Side-chain swaps in a minibinder against a DUF3077 domain

The target was a DUF3077 domain-containing protein, and its sequence may represent just one domain.

Target sequence: MTTDNGKTPLTPGKTRFYQGEGKDAQPLFCIEPGIPCQHAREQASELMDYVRHLTLVGVMDEDPRMVWAAHYLSALAKALMDDAELGMAH

The site was mostly helical, running from target Q38 to M88. It combined nonpolar residues such as M48, V59 and M81 with charged ones such as R41, D49 and E62. The binder had 76 residues and met this surface mainly through its first two helices and the loop after them.

Starting binder: LSEELAEELKEALEELVEKAGKLRRLIKDEDVSDEEFQKAGQEALDAVFEAHIRAAELYGWNEADDPPNPAARANR

Structure prediction before any mutation:
């Protein structure tokens, strides 16, 4: 028995994200396997706060690059939450 | 009318603030079920998408300029 809490759900490392376009489109990243799901969810929550901030500032400054950056980061947060969900369901 | 679009954007931003804030509160709460956290996460993601669409409408950002931006499609 080597778990710290007796049972620690881990990410399976199956969620890929940020795919390009075209016939050879592949995702650029995949969530690492073996991450404590709670840690992945904590990081996703932090990312969503950054997304909120960048969106608000980007709207205030009429700067679409900030909003596009926020959109990009939200895909990372989604991947973390999705992979953690898989780890907790299995 | 741009006044209506500005109001819709404002509402979308308020929802984004609420949903992202809820997610931050839930991550700190030991009593929150896994299902409740996952639902809050999806709601925050939906609010992000809505806010971004409304901003593009209001400011006339040509995210649909030819050719399409792959980041906008990859999120689906």
């Amino acid at each position: 028995m080597t778990t710290d809490n007796g049972k620690t759900p881990l990410t399976p490392g199956k969620t890929r994200f940020y795919q390009g376009e075209g016939k050879d489109a592949q995702p650029l990243f995949c969530i690492e396997p073996g991450i404590p799901c709670q840690h992945a969810r904590e990081q996703a929550s932090e990312l969503m706060d950054y997304v909120r901030h960048l969106t608000l500032v980007g709207v205030m400054d009429e700067d679409p690059r900030m909003v596009w950056a926020a959109h990009y980061l939200s895909a990372l947060a989604k991947a973390l939450m999705d992979d953690a969900e898989l780890g907790m369901a299995h | 009318l741009s006044e209506e679009l500005a109001e819709e954007l404002k509402e979308a931003l308020e929802e984004l603030v609420e949903k992202a804030g809820k997610l931050r509160r839930l991550i700190k709460d030991e009593d929150v079920s896994d299902e409740e956290f996952q639902k809050a996460g999806q709601e925050a993601l939906d609010a992000v998408f809505e806010a971004h669409i409304r901003a593009a409408e209001l400011y006339g950002w040509n995210e649909a300029d030819d050719p399409p931006n792959p980041a906008a499609r990859a999120n689906r």

All structures and outcomes here were predicted by a model, and real binding may differ. Each round was compared with the working design, meaning the best one up to that point.

1. The swap F37Y added a hydroxyl to a ring in the binder's second helix that lay against target R41. The variant scored far below the working design and was dropped. The model could not place it reliably, perhaps because the hydroxyl lacked room or a hydrogen-bonding partner.

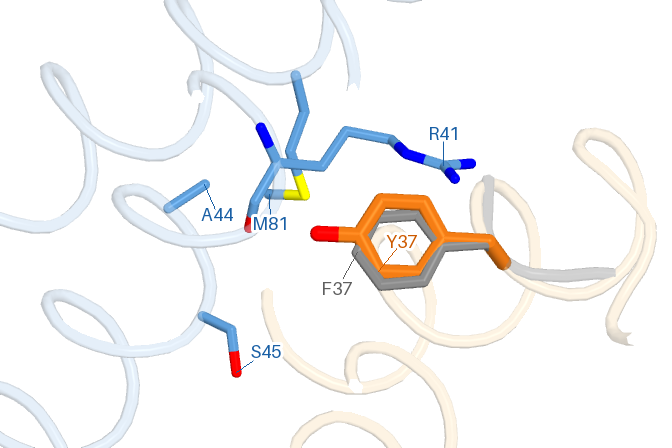
F37Y overlaid on the earlier pose near R41 and M81, with the old side chain gray, the new one orange and target residues blue. Dashes in these pictures mark polar contacts in a single prediction; the text follows the consensus of the predictions, so the two can differ.

2. This round paired L23I, at a first-helix leucine touching target M48, with A74E, which had no steady target contact. Predicted binding was reduced, and neither was kept. I23 reached target S45 as well as M48, and E74 stayed unengaged, but binder V17 lost target R52. Isoleucine's branching near the backbone may have disturbed the helix, though either swap could have been responsible.

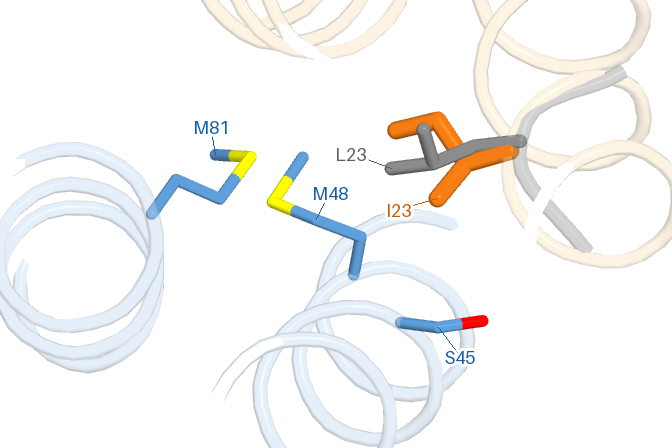
L23I beside target S45, M48 and M81.

3. W61, in the loop after the second helix, rested on target E62, D63, P64 and V67 before the swap W61R. By the model, the variant was far less likely to bind, and no dependable pose emerged. Despite the nearby acids, a flexible cation apparently could not replace the broad, flat indole.

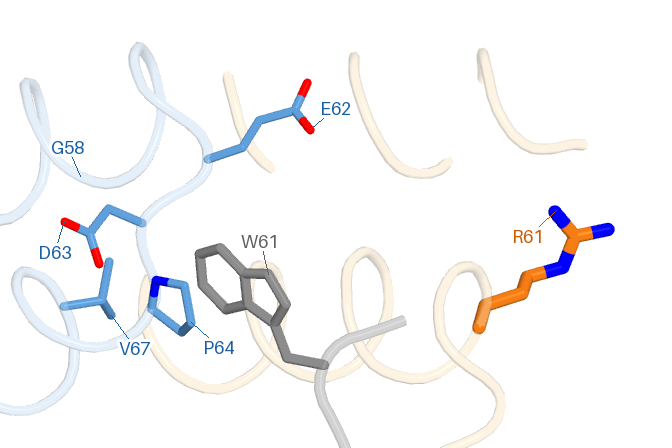
W61R overlaid on the earlier pose, near target E62, D63, P64 and V67.

4. L16D placed an acid in the first helix, where leucine had packed against target R52 and T55. It ranked lower. D16 still touched R52 but formed no salt bridge and left T55, while binder V17 lost target L56. New contacts elsewhere, including a hydrogen bond from binder H52 to target H71, evidently did not repay the loss of nonpolar packing.

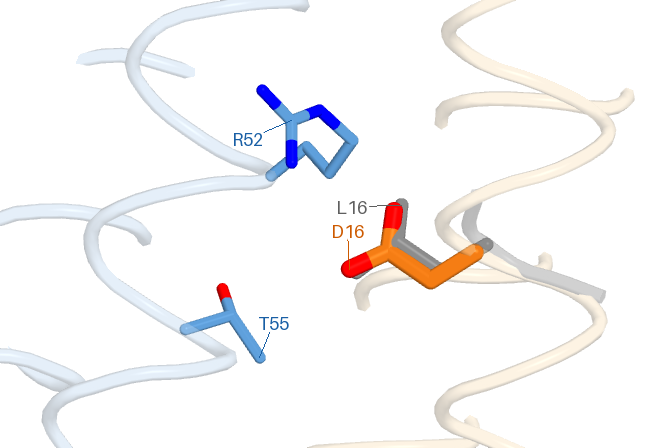
L16D beside target R52 and T55.

5. Y59A removed a second-helix ring that packed on target V59 and E62 and hydrogen-bonded to the V59 backbone. Predicted binding was greatly reduced, leaving no trustworthy pose. Alanine was presumably too short to cover this patch, although the ring and its hydroxyl were lost together.

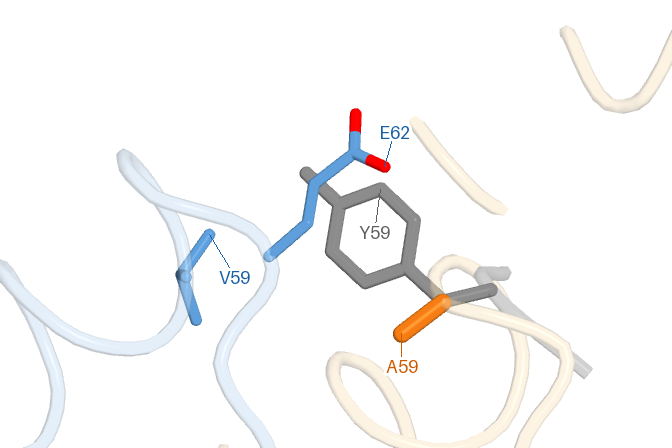
Y59A overlaid on the earlier pose, near target V59 and E62.

6. The swap L23W enlarged the side chain that met target M48. This variant ranked far lower, and the model did not settle on a complex. The indole was probably too bulky for the space leucine had filled.

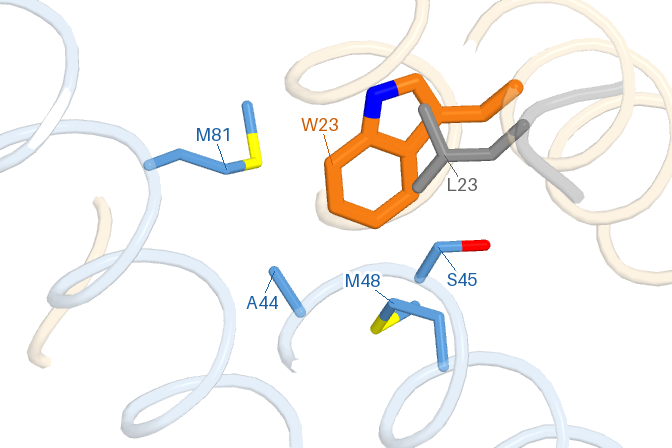
L23W near target A44, S45, M48 and M81.

7. A55K lengthened a second-helix residue that only grazed target V59. It scored below the working design. The binder took a different pose, with K55 against target M48 and M81, suggesting that a long, charged side chain did not fit the original arrangement.

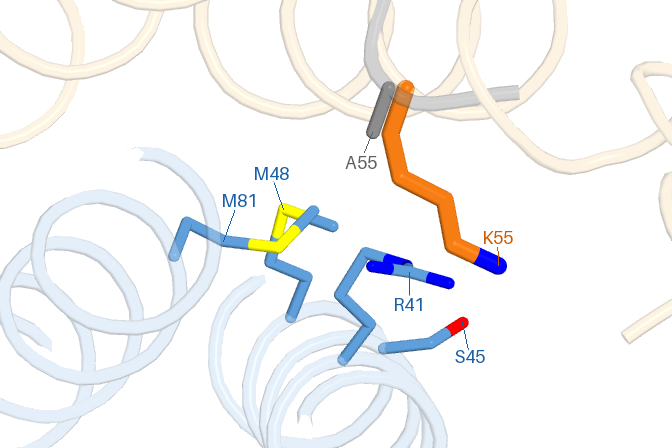
A55K near target M48 and M81, with the old binder overlaid on the new pose.

8. L23E put a carboxylate in place of the leucine against target M48. The model rated it far less likely to bind and gave no reliable placement. Burying a charge beside methionine would be costly, and the variants at this position together suggested a need for both leucine's shape and its nonpolar character.

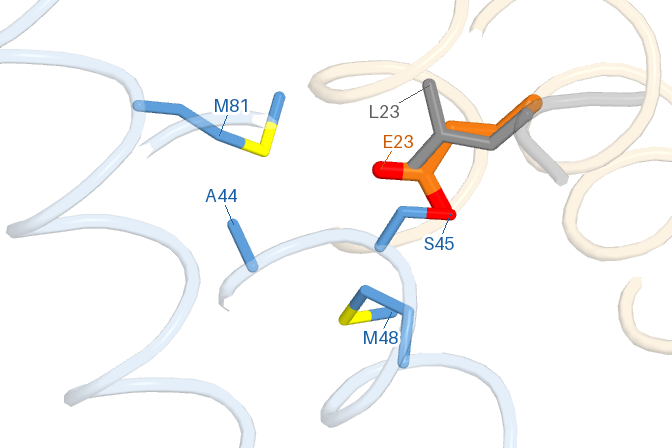
L23E near target A44, S45, M48 and M81.

9. I27V trimmed a methyl group from a first-helix residue lying on target R41, E42 and S45. Predicted binding was improved, and the variant became the working design. V27 kept those neighbours and gained a backbone hydrogen bond to target Q38. Binder L23 also reached target S45, and binder P67 met target W68. The smaller side chain may have let the helix settle closer.

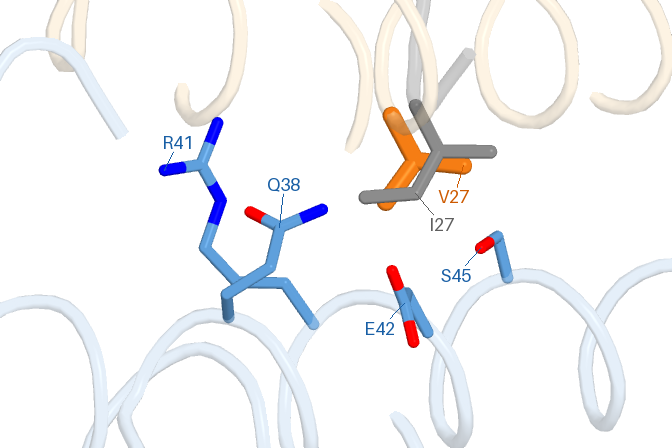
I27V beside target Q38, R41, E42 and S45.

10. W61H put a smaller ring where tryptophan had covered target E62, D63, P64 and V67. It scored below the working design and was set aside. H61 only brushed target P64 and W68. Read alongside the arginine variant, this suggested that the patch needed a large, mostly nonpolar ring.

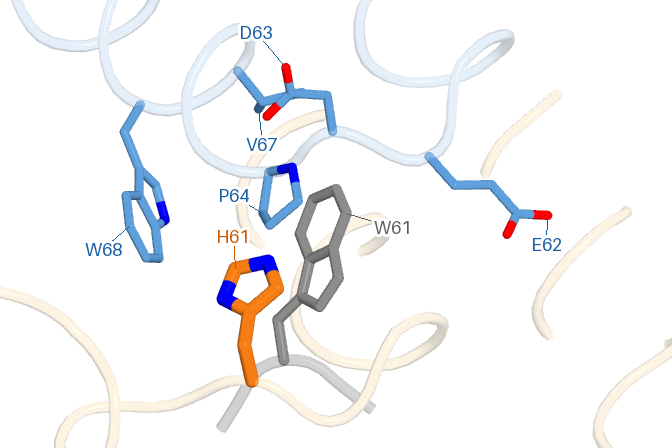
W61H near target E62, D63, P64, V67 and W68.

11. R76K changed the binder's C-terminal residue, which had no lasting contact with the target. Predicted binding was essentially unchanged, so arginine stayed. Lysine was equally unengaged, as might be expected when one exposed cation replaces another.

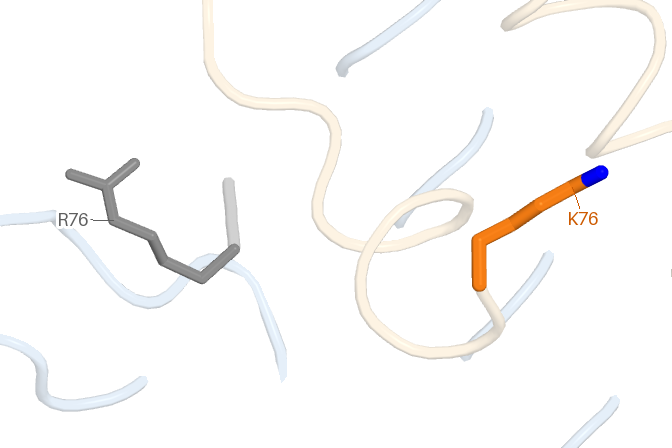
R76K, with the old binder overlaid on the new pose and no target residue close enough to draw.

12. V32R introduced a charge in the loop between the first two helices, where valine made no steady target contact. The variant ranked lower. R32 formed a salt bridge with target E62, but the pose shifted: binder L23 lost target S45, binder H52 lost target W68, and binder Q38 lost a hydrogen bond to target E85. The new pairing seemed to cost more than it supplied.

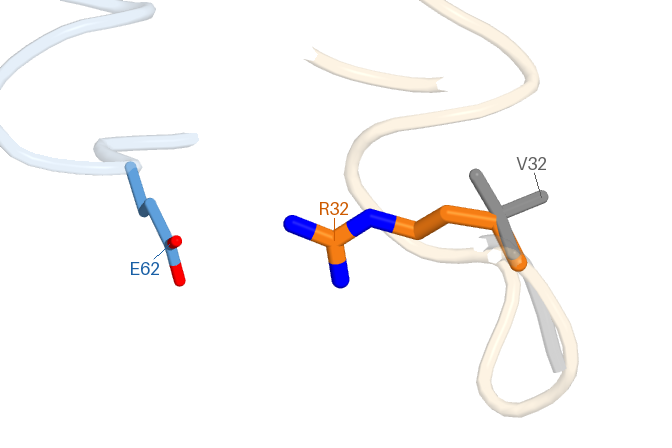
V32R and target E62, with the old binder overlaid on the new pose.

13. Y59A was tried again, now alongside V27, removing the ring on target V59 and E62 and its hydrogen bond. It scored far below the working design. A59 made no steady contact, and binder L9 also lost target V59. Binder H52 left target W68 for T55 and A70. The ring therefore appeared to support neighbouring contacts as well as its own.

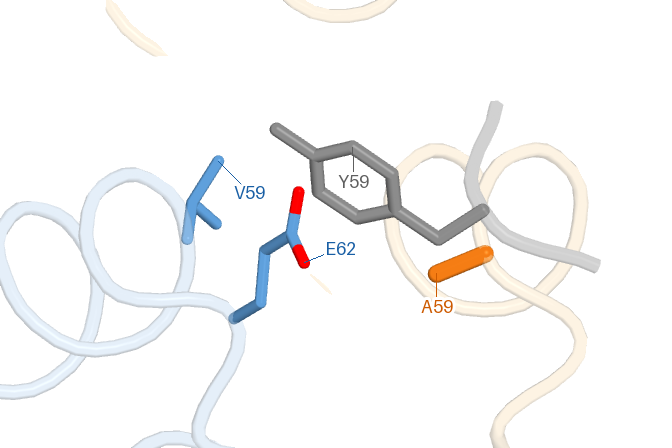
Y59A near target V59 and E62.

14. P67K replaced a loop proline that packed on target W68 and H71. It ranked about level with the working design and was not adopted. K67 only skimmed W68, so the proline's contacts probably contributed little.

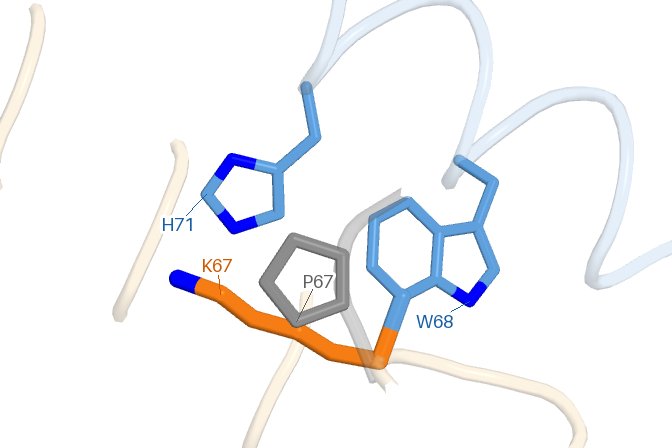
P67K beside target W68 and H71.

15. This round combined F37Y, at the ring on target R41 and M81, with Y59Q, at the ring on target V59 and E62. Predicted binding was sharply reduced. In a different pose, Y37 lay on target V59 and E62 and hydrogen-bonded to the G58 backbone, while Q59 packed on target R41 and bonded to its backbone. The positions had roughly traded patches, as though the binder had turned around. Either swap could have contributed, though F37Y had already fared badly alone.

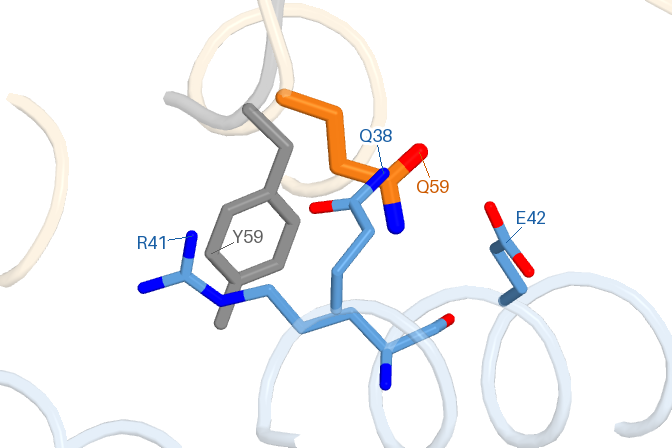
Y59Q near target Q38, R41 and E42, with the old binder overlaid on the new pose.

16. A56M lengthened a second-helix residue with no steady target contact. By the model, the variant was more likely to bind, and it became the working design. M56 showed no steady contact in this round either, so the contacts did not explain the gain.

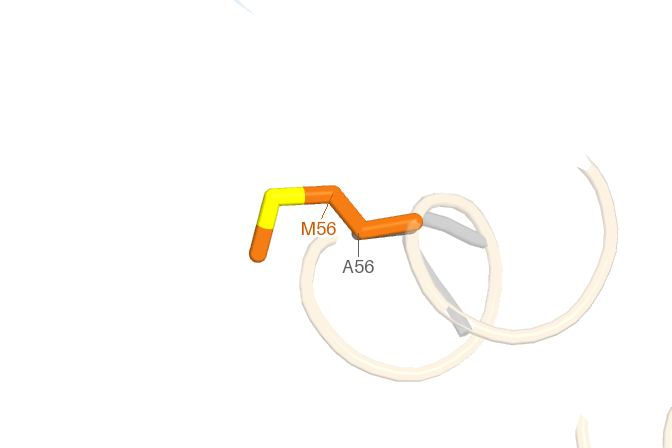
A56M, with no target residue close enough to draw.

17. V48A shortened a second-helix residue packed on target V51, while Y59F removed the hydroxyl that bonded to the target V59 backbone. The pair scored above the working design, and both were carried forward. A48 only lightly touched target M48 and V51, F59 stayed on target V59 and E62, and binder F49 gained target H71. Neither swap could be credited alone, but the tyrosine's hydrogen bond seemed dispensable here.

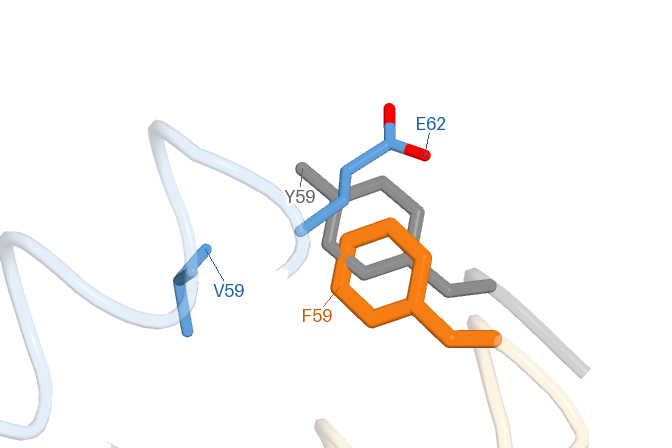
Y59F beside target V59 and E62.

18. E63I made a binder loop residue nonpolar at a position without steady target contact. The variant ranked about the same, and glutamate was retained. I63 did not engage the target either, so its nonpolar surface presumably had nothing there to cover.

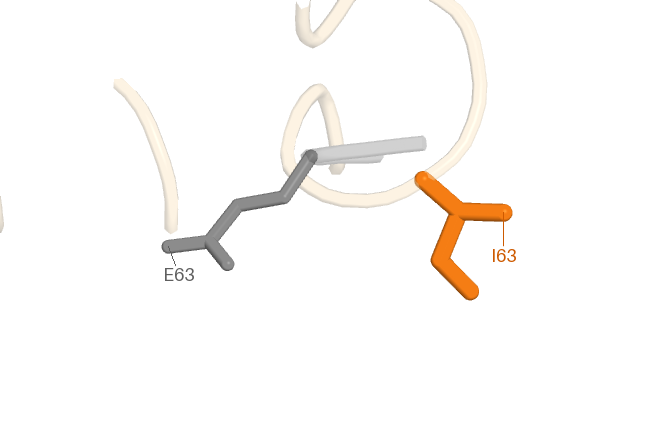
E63I, with the old binder overlaid on the new pose and no target residue close enough to draw.

The best design overall came from round 17 and carried I27V, V48A, A56M and Y59F. It ranked far higher than the start, with a confidently predicted interface. In that complex, binder M56 did pack on target W68, a possible clue to its earlier benefit.

Final binder: LSEELAEELKEALEELVEKAGKLRRLVKDEDVSDEEFQKAGQEALDAAFEAHIRAMELFGWNEADDPPNPAARANR

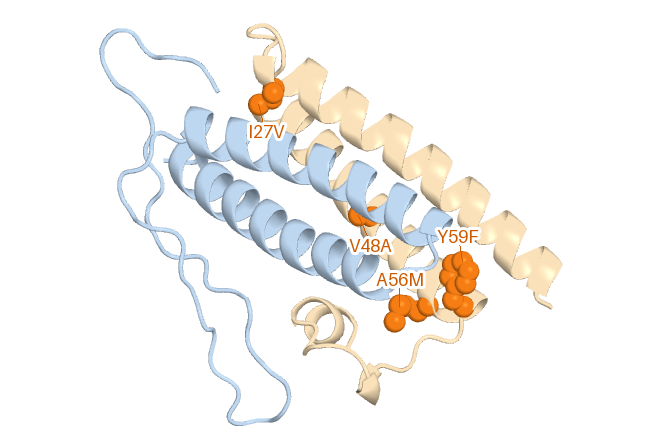
The final complex, with the target pale blue, the binder pale orange and the side chains that differ from the start as orange spheres.

The predictions favored a binder with closely fitted nonpolar side chains along the target's helices. On the first helix, this meant leucine at 16 against target R52 and T55, leucine at 23 against target S45 and M48, and a compact valine at 27 against target R41, E42 and S45. Further along, they favored phenylalanine at 37 on target R41 and M81, an aromatic ring at 59 on target V59 and E62, and tryptophan at 61 on target E62 to P64 and V67. Methionine suited 56, and alanine stood at 55 and, together with F59, at 48. Salt bridges from binder R24 to target E46 and D49, binder D34 to target R41, and binder R73 to target E21 were present but untested.

The predictions disfavored charges at binder positions 16, 23, 55 and 61, extra bulk at 23, a hydroxyl at 37, and loss of the large rings at 59 and 61. They also argued against a salt bridge that came with a displaced pose, as with V32R. The swaps tried at binder positions 63, 67 and 76 made little difference.